Client: Which surface of the target does my nanobody cover? The target is an Immunity 53 family protein from Fibrella.

Target sequence: MNELQSTLQWISDWFKVNCDGDWEHENQIMIQTISNPGWLLTVDLSDTTLENIEREETFDNSETDWYFYTISEKKFTGSGDLSKLPSLLYAFQENALLSQE

Starting nanobody: QVQLQESGGGLVQAGGSLRLSCAASGSDGTIYEMGWYRQAPGKLRELVAAIFSNGLKIYADSVKGRFTISRDNAKNTVYLQMNSLKAEDTAVYYCNALDLGPTSVDDYWGQGTQVTVSS

Predicted starting complex, target first:
Amino acid sequence: MNELQSTLQWISDWFKVNCDGDWEHENQIMIQTISNPGWLLTVDLSDTTLENIEREETFDNSETDWYFYTISEKKFTGSGDLSKLPSLLYAFQENALLSQE
Amino acid sequence: QVQLQESGGGLVQAGGSLRLSCAASGSDGTIYEMGWYRQAPGKLRELVAAIFSNGLKIYADSVKGRFTISRDNAKNTVYLQMNSLKAEDTAVYYCNALDLGPTSVDDYWGQGTQVTVSS
């Protein structure tokens, strides 16, 4: 399984661990394109181990080579250029793994 | 519903300056991104500049150093300061806003304002 496939499986498993019969009806992972053009990734973090994390990371090199994310107010919100969806997914996973330590 | 009202377009000589404004109304929350796009006749609409709610700014390479985007979050208003204008900057400029909701992202566009740069 390649790195991206493993990350997608990990994200699936992470979501499943947080399911309790109610949580999954009020909390989502959302992937959408945005007009820049680019990607938007959001992950609701309420009642997870990540809910109290405050973090921001920015990479801004050019119109076509940028991404950033913010974890705040119980939400991961990240955007990047069209090549950055894997980077956003990896950033979410990395933060979730670090919170387990 | 978010409504966008653009102002500040017009005719200007090359080397001159213009300042565009776009006010967003009708949002109950935080607008995640506001930006400016432009379309010249016979060309595709292209990004000019965008500013995200965290303050990150992105610019088209063709306008870096000449254009500055800024945002007044209290007024939900975005500005584009356009300096050292060139004939190539002639286009209709469209304001854009991304309203981040709990289950969807809603994208709003202004009607456009004409910028014409004469040589």
């Amino acid at each position: 399984m390649n790195e991206l496939q493993s990350t997608l499986q990990w994200i699936s498993d992470w979501f499943k661990v947080n399911c309790d019969g109610d949580w999954e009806h009020e909390n989502q992972i959302m992937i959408q394109t945005i007009s820049n053009p680019g990607w938007l990734l959001t992950v609701d973090l309420s009642d997870t181990t990540l809910e109290n994390i405050e973090r921001e990371e920015t990479f801004d090199n050019s119109e076509t080579d940028w991404y950033f994310y913010t974890i705040s107010e119980k939400k991961f919100t990240g955007s990047g250029d069209l090549s950055k969806l894997p980077s956003l997914l990896y950033a979410f996973q990395e933060n979730a793994l670090l919170s387990q330590e | 519903q978010v409504q966008l009202q653009e102002s500040g377009g017009g005719l200007v000589q090359a080397g001159g300056s213009l300042r565009l404004s776009c006010a967003a109304s009708g949002s109950d929350g935080t607008i995640y991104e506001m930006g400016w796009y432009r379309q010249a006749p016979g060309k595709l609409r292209e990004l000019v500049a965008a500013i995200f709610s965290n303050g990150l700014k992105i610019y088209a390479d063709s306008v870096k150093g000449r254009f500055t985007i800024s945002r007044d979050n209290a007024k939900n208003t975005v500005y584009l300061q356009m300096n050292s204008l060139k004939a190539e900057d002639t286009a209709v400029y469209y304001c854009n806003a991304l309203d981040l909701g709990p289950t969807s992202v809603d994208d709003y566009w202004g009607q456009g304002t004409q910028v014409t740069v004469s040589s």

Consultant: It covers a face of strands bearing the target's I34, L40, W66 and F68, and reaches loop residues S35, N36 and E63. Numbering runs sequentially along each chain, with no antibody scheme. All structures and outcomes here are computed predictions, unconfirmed by experiment.

Client: What do Y32->F, N54->S, L98->I and V105->I do to the nanobody?

Consultant: Predicted binding is weaker, so the starting sequence remains the working design. Originally, binder Y32 in CDR1 lies against target L40, F68, T77 and S79, and hydrogen bonds to S79. Phenylalanine lacks the hydroxyl, which may matter, but this design has no reliable pose and the substitutions cannot be judged separately.

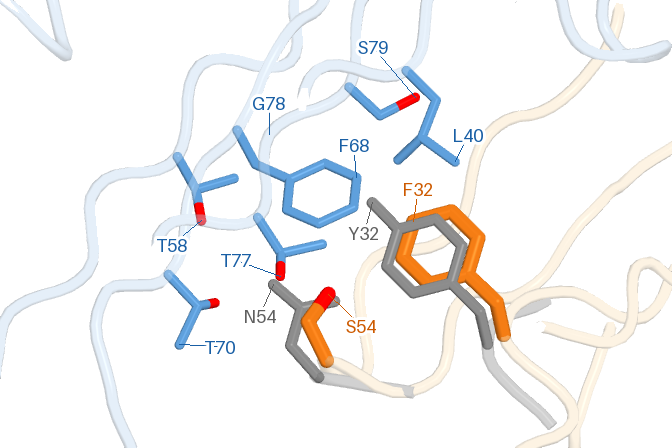
Binder Y32->F and N54->S near target L40, F68 and S79, with old side chains gray, new ones orange and target residues blue. Only one of the repeated predictions is pictured each time, with dashes for its possible hydrogen bonds; only those that persist from model to model count as bonds in the text.

Client: What about Y32->H, L100->N, V105->H and D107->H?

Consultant: That design is predicted to bind far worse. Binder V105 in CDR3 normally rests on target Q32 and L40, and binder D107 hydrogen bonds to target S35. More polar groups around the target's hydrophobic L40 could be costly, though the placement is too uncertain to tell.

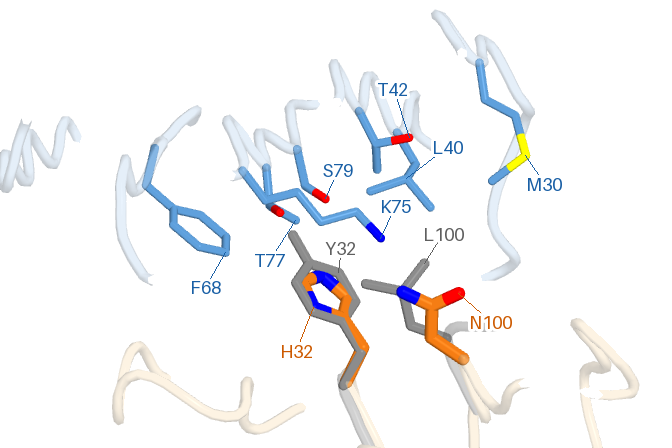
Binder Y32->H and L100->N, overlaid on the earlier pose, near target L40, F68 and T77.

Client: And Y32->Q alone?

Consultant: It is expected to hurt. Glutamine only grazes target F68, T77 and S79, losing the L40 contact and the hydrogen bond. A flexible amide probably cannot cover this patch as a broad ring does.

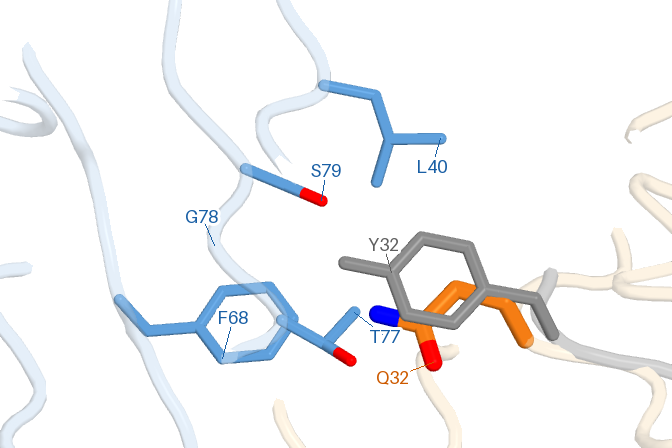
Binder Y32->Q beside target L40, F68, T77 and S79.

Client: How does Y32->T compare?

Consultant: Predicted binding is much weaker, and no dependable pose emerges. Threonine has a hydroxyl but is presumably too short to span the target surface that tyrosine covers. The working design keeps Y32.

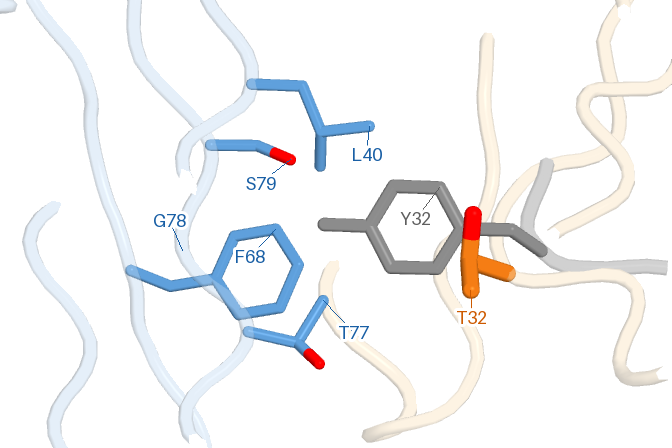
Binder Y32->T beside target L40, F68, T77 and S79.

Client: What happens with N54->I?

Consultant: It is predicted to bind more tightly, and becomes the working design. In CDR2, the asparagine touches target F68; isoleucine keeps that contact and also reaches target E56. A nonpolar side chain plausibly suits the aromatic F68 better than an amide. The gain comes even though binder W109 loses contact with target S35.

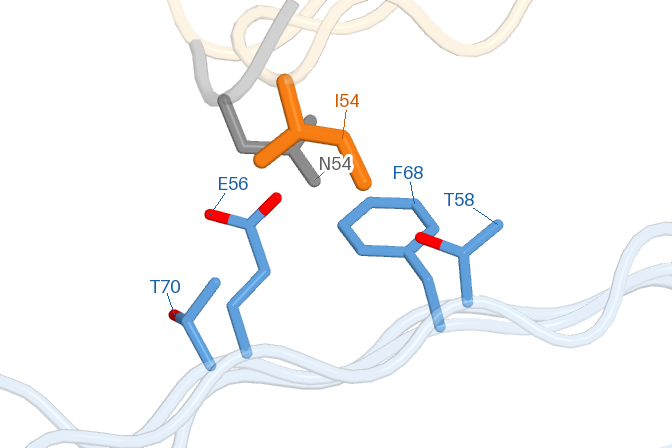
Binder N54->I near target E56, T58 and F68.

Client: Suppose that design takes L56->K, L100->I, P102->K and T103->N.

Consultant: Predicted binding is stronger, and all these substitutions join the working design. Binder K56 in CDR2 keeps leucine's packing on target D60 and W66, adding a salt bridge to D60 and a hydrogen bond to the target's S62 backbone. Lysine suits the spot, having a hydrocarbon stem and a positive tip.

In CDR3, binder I100 settles against target L40 and K75, where leucine only brushed L40 and T77. Binder K102 makes glancing contacts, and binder N103 none that persist. Elsewhere, binder Y59 gains a backbone hydrogen bond to target E63, while binder Y37 and D107 lose theirs to the target's S35 and N36 loop. No single substitution can be given the credit.

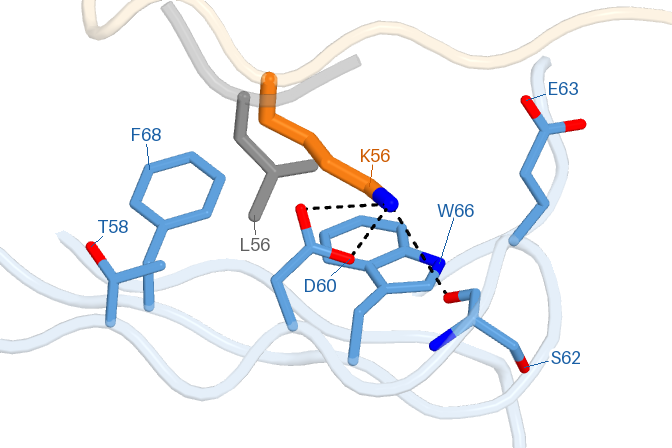
Binder L56->K near target D60, S62 and W66.

Client: What comes of E33->Q, F52->S, I54->K and Y59->K?

Consultant: The design is far inferior by the score. In the working design, binder F52 in CDR2 lies against target I34, W66, F68 and S79, and binder E33 in CDR1 hydrogen bonds to target N36. Serine would strip a ring from that largely hydrophobic patch, but without a trustworthy pose this is only a possible cause.

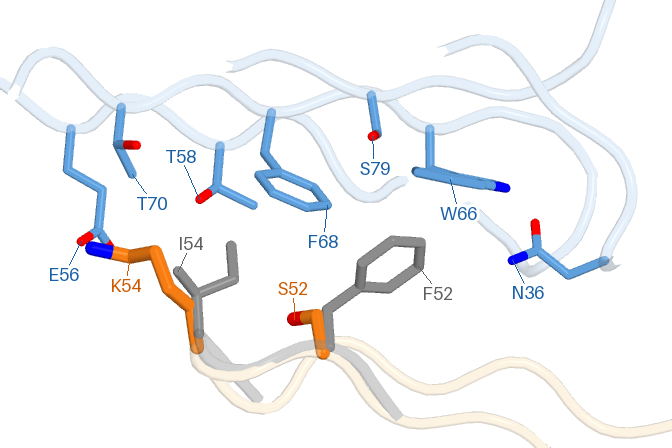
Binder I54->K and F52->S, overlaid on the earlier pose, near target W66, F68 and S79.

Client: And Y32->S, E33->I, Y59->L and D107->M?

Consultant: These are expected to hurt greatly, and the binder cannot be placed with confidence. Serine removes the ring at binder position 32, and isoleucine cannot make E33's side-chain hydrogen bond to target N36. Either could contribute.

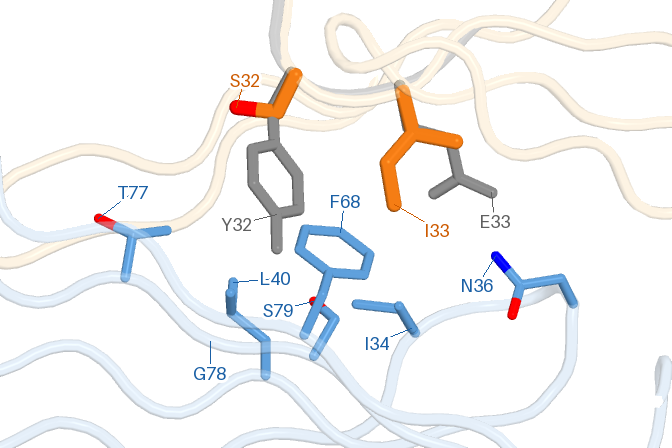
Binder Y32->S and E33->I, overlaid on the earlier pose, near target N36, L40 and F68.

Client: How does L98->V fare?

Consultant: It is predicted to bind more weakly. Binder L98 in CDR3 only skims target I34 and L40, whereas valine packs against I34, and binder Y37 regains hydrogen bonds to the target's S35 and N36 backbone. The contacts don't explain the loss, and L98 stays.

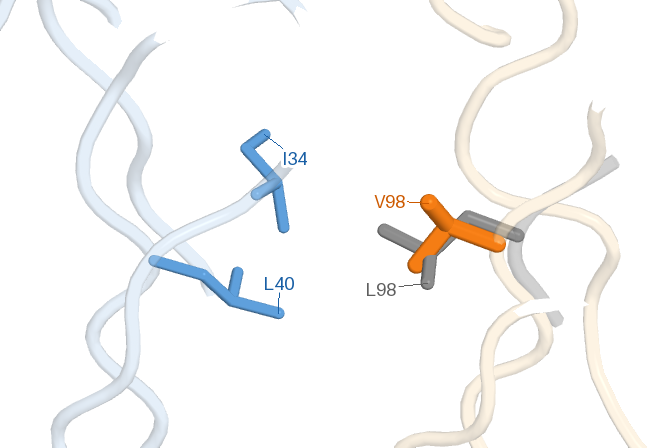
Binder L98->V beside target I34 and L40.

Client: What about I31->L?

Consultant: Predicted binding is essentially unchanged. Neither side chain at this CDR1 position touches the target steadily, which fits a neutral exchange of similar residues. The working design keeps I31.

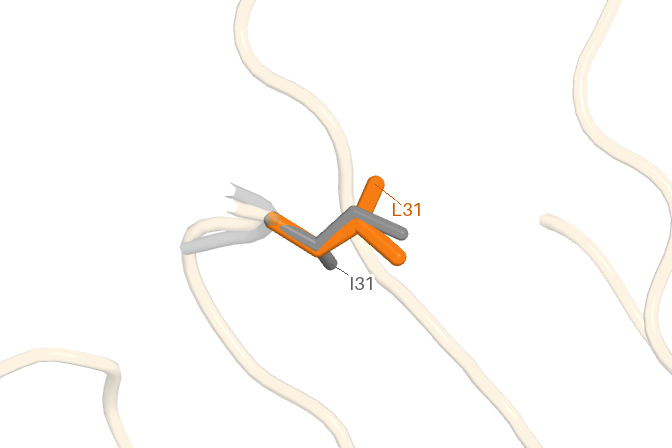
Binder I31->L, with no target residue close enough to draw.

Client: And L98->F?

Consultant: That design is predicted to bind worse. The ring presses on target I34 and L40, while binder V105 loses target L40 and picks up M30. The extra bulk may displace its neighbor, although that would not account for valine's result.

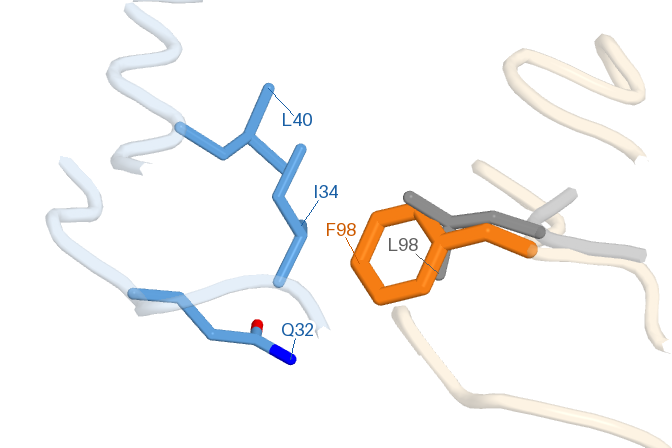
Binder L98->F near target Q32, I34 and L40.

Client: What do E33->V, I54->V, K56->R and I100->F do together?

Consultant: Predicted binding is far weaker, with no credible pose. Valine cannot reproduce binder E33's hydrogen bond to target N36. Arginine keeps the positive charge that faces target D60, but its shape differs from lysine's, and the other substitutions alter hydrophobic fit. Their effects cannot be untangled.

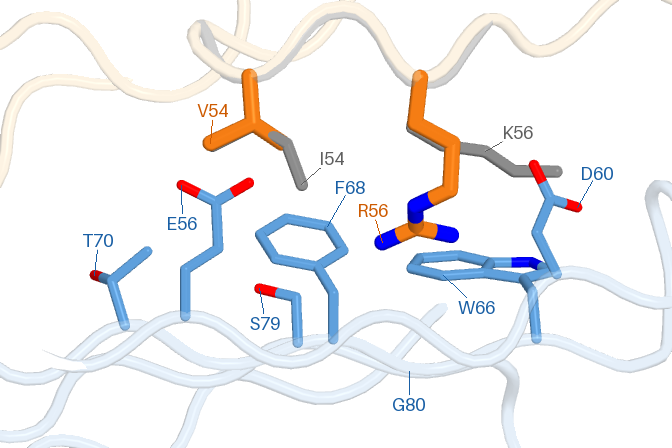
Binder K56->R and I54->V, overlaid on the earlier pose, near target D60, W66 and F68.

Client: What does Y32->Q do in the current working design?

Consultant: It is predicted to bind much more weakly. Here glutamine keeps the hydrogen bond to target S79 and touches F68, but loses target L40 and T77. Binder Y37 and D107 regain hydrogen bonds to target S35 without rescuing it. This suggests that tyrosine's broad packing matters, and that a bond to S79 is not enough.

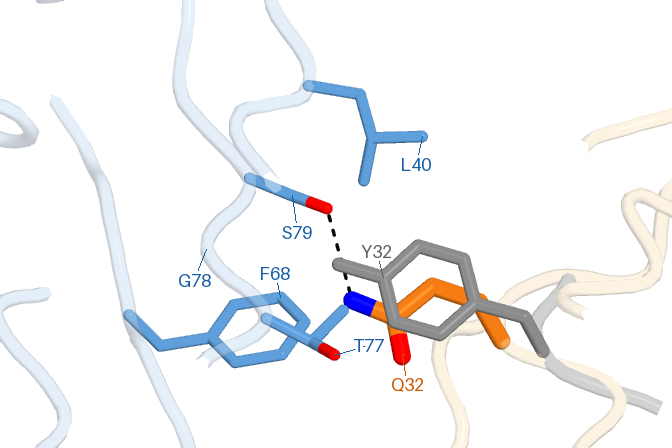
Binder Y32->Q near target L40, F68, T77 and S79.

Client: How about Y32->H, Y59->L, I100->W and V105->K?

Consultant: They are expected to hurt badly. Binder Y32, I100 and V105 all meet target L40 in the working design, so its partners become a smaller polar ring, a bulky ring and a charged chain at once. That might spoil the fit, but the new pose is unresolved.

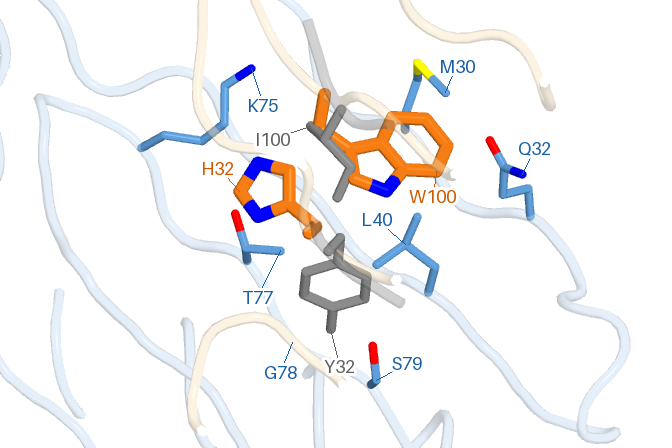
Binder Y32->H and I100->W near target L40, K75 and T77.

Client: And I54->N, K56->L, I100->L and D107->E?

Consultant: This design is far inferior by the score. Binder positions 54, 56 and 100 revert to their starting residues. Binder L56 packs against target T58, D60, W66 and F68, but loses the salt bridge and the bond to S62, while binder L100 only grazes target L40 and T77. Binder E107 hydrogen bonds to target S35, evidently without compensating. The result is consistent with the reverted residues being valuable as a group, though D107->E could also contribute.

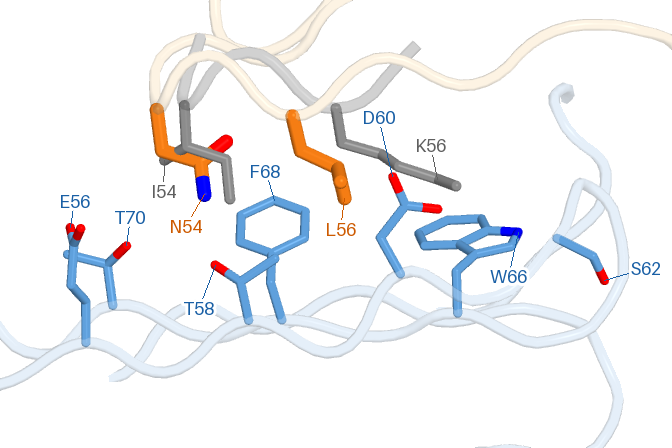
Binder K56->L and I54->N near target T58, D60, W66 and F68.

Client: What happens with L98->G?

Consultant: Predicted binding is much weaker, and no pose is convincing. Although leucine touches target I34 and L40 only lightly, glycine removes the side chain and frees the backbone. Perhaps leucine's particular shape supports CDR3, which would also fit the valine and phenylalanine results.

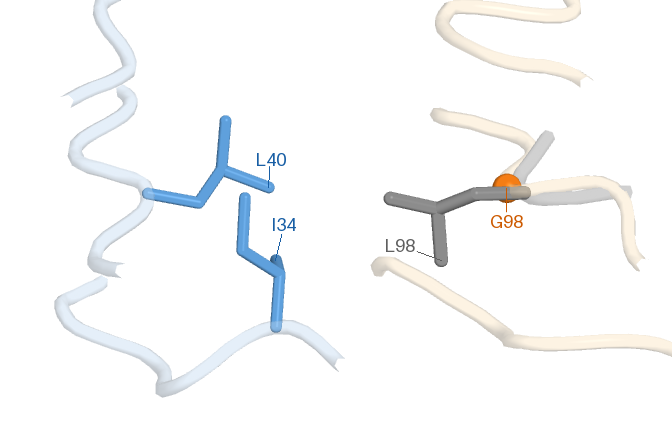
Binder L98->G beside target I34 and L40.

Client: Which design is best overall?

Consultant: The one carrying N54->I, L56->K, L100->I, P102->K and T103->N. It is predicted to bind far better than the start, with moderate confidence in the modelled interface.

Final nanobody: QVQLQESGGGLVQAGGSLRLSCAASGSDGTIYEMGWYRQAPGKLRELVAAIFSIGKKIYADSVKGRFTISRDNAKNTVYLQMNSLKAEDTAVYYCNALDIGKNSVDDYWGQGTQVTVSS

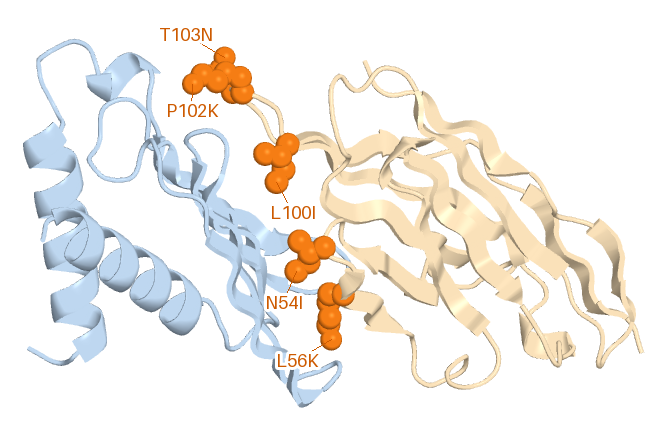
The final complex, with the target pale blue, the binder pale orange and side chains that differ from the start as orange spheres.

Client: So what does this target want from a binder?

Consultant: The predictions favor aromatic and hydrophobic cover across its strands. That means tyrosine at binder position 32, spanning target L40, F68 and T77 and bonding to S79; isoleucine at 54, against target F68; and leucine at 98. Single substitutions support those choices.

With less certainty, since they change only in groups, the predictions favor binder F52 over target I34, W66 and F68, and binder I100 and V105 around target L40. At the polar rim, they favor binder K56 pairing with target D60 and binder E33 bonding to target N36. Binder K64 also forms a salt bridge with target E63, though its importance is untested.

The predictions argue against trading binder Y32 for a smaller polar residue, against shrinking or enlarging binder L98, and against giving up packing on the strands in return for hydrogen bonds to target S35.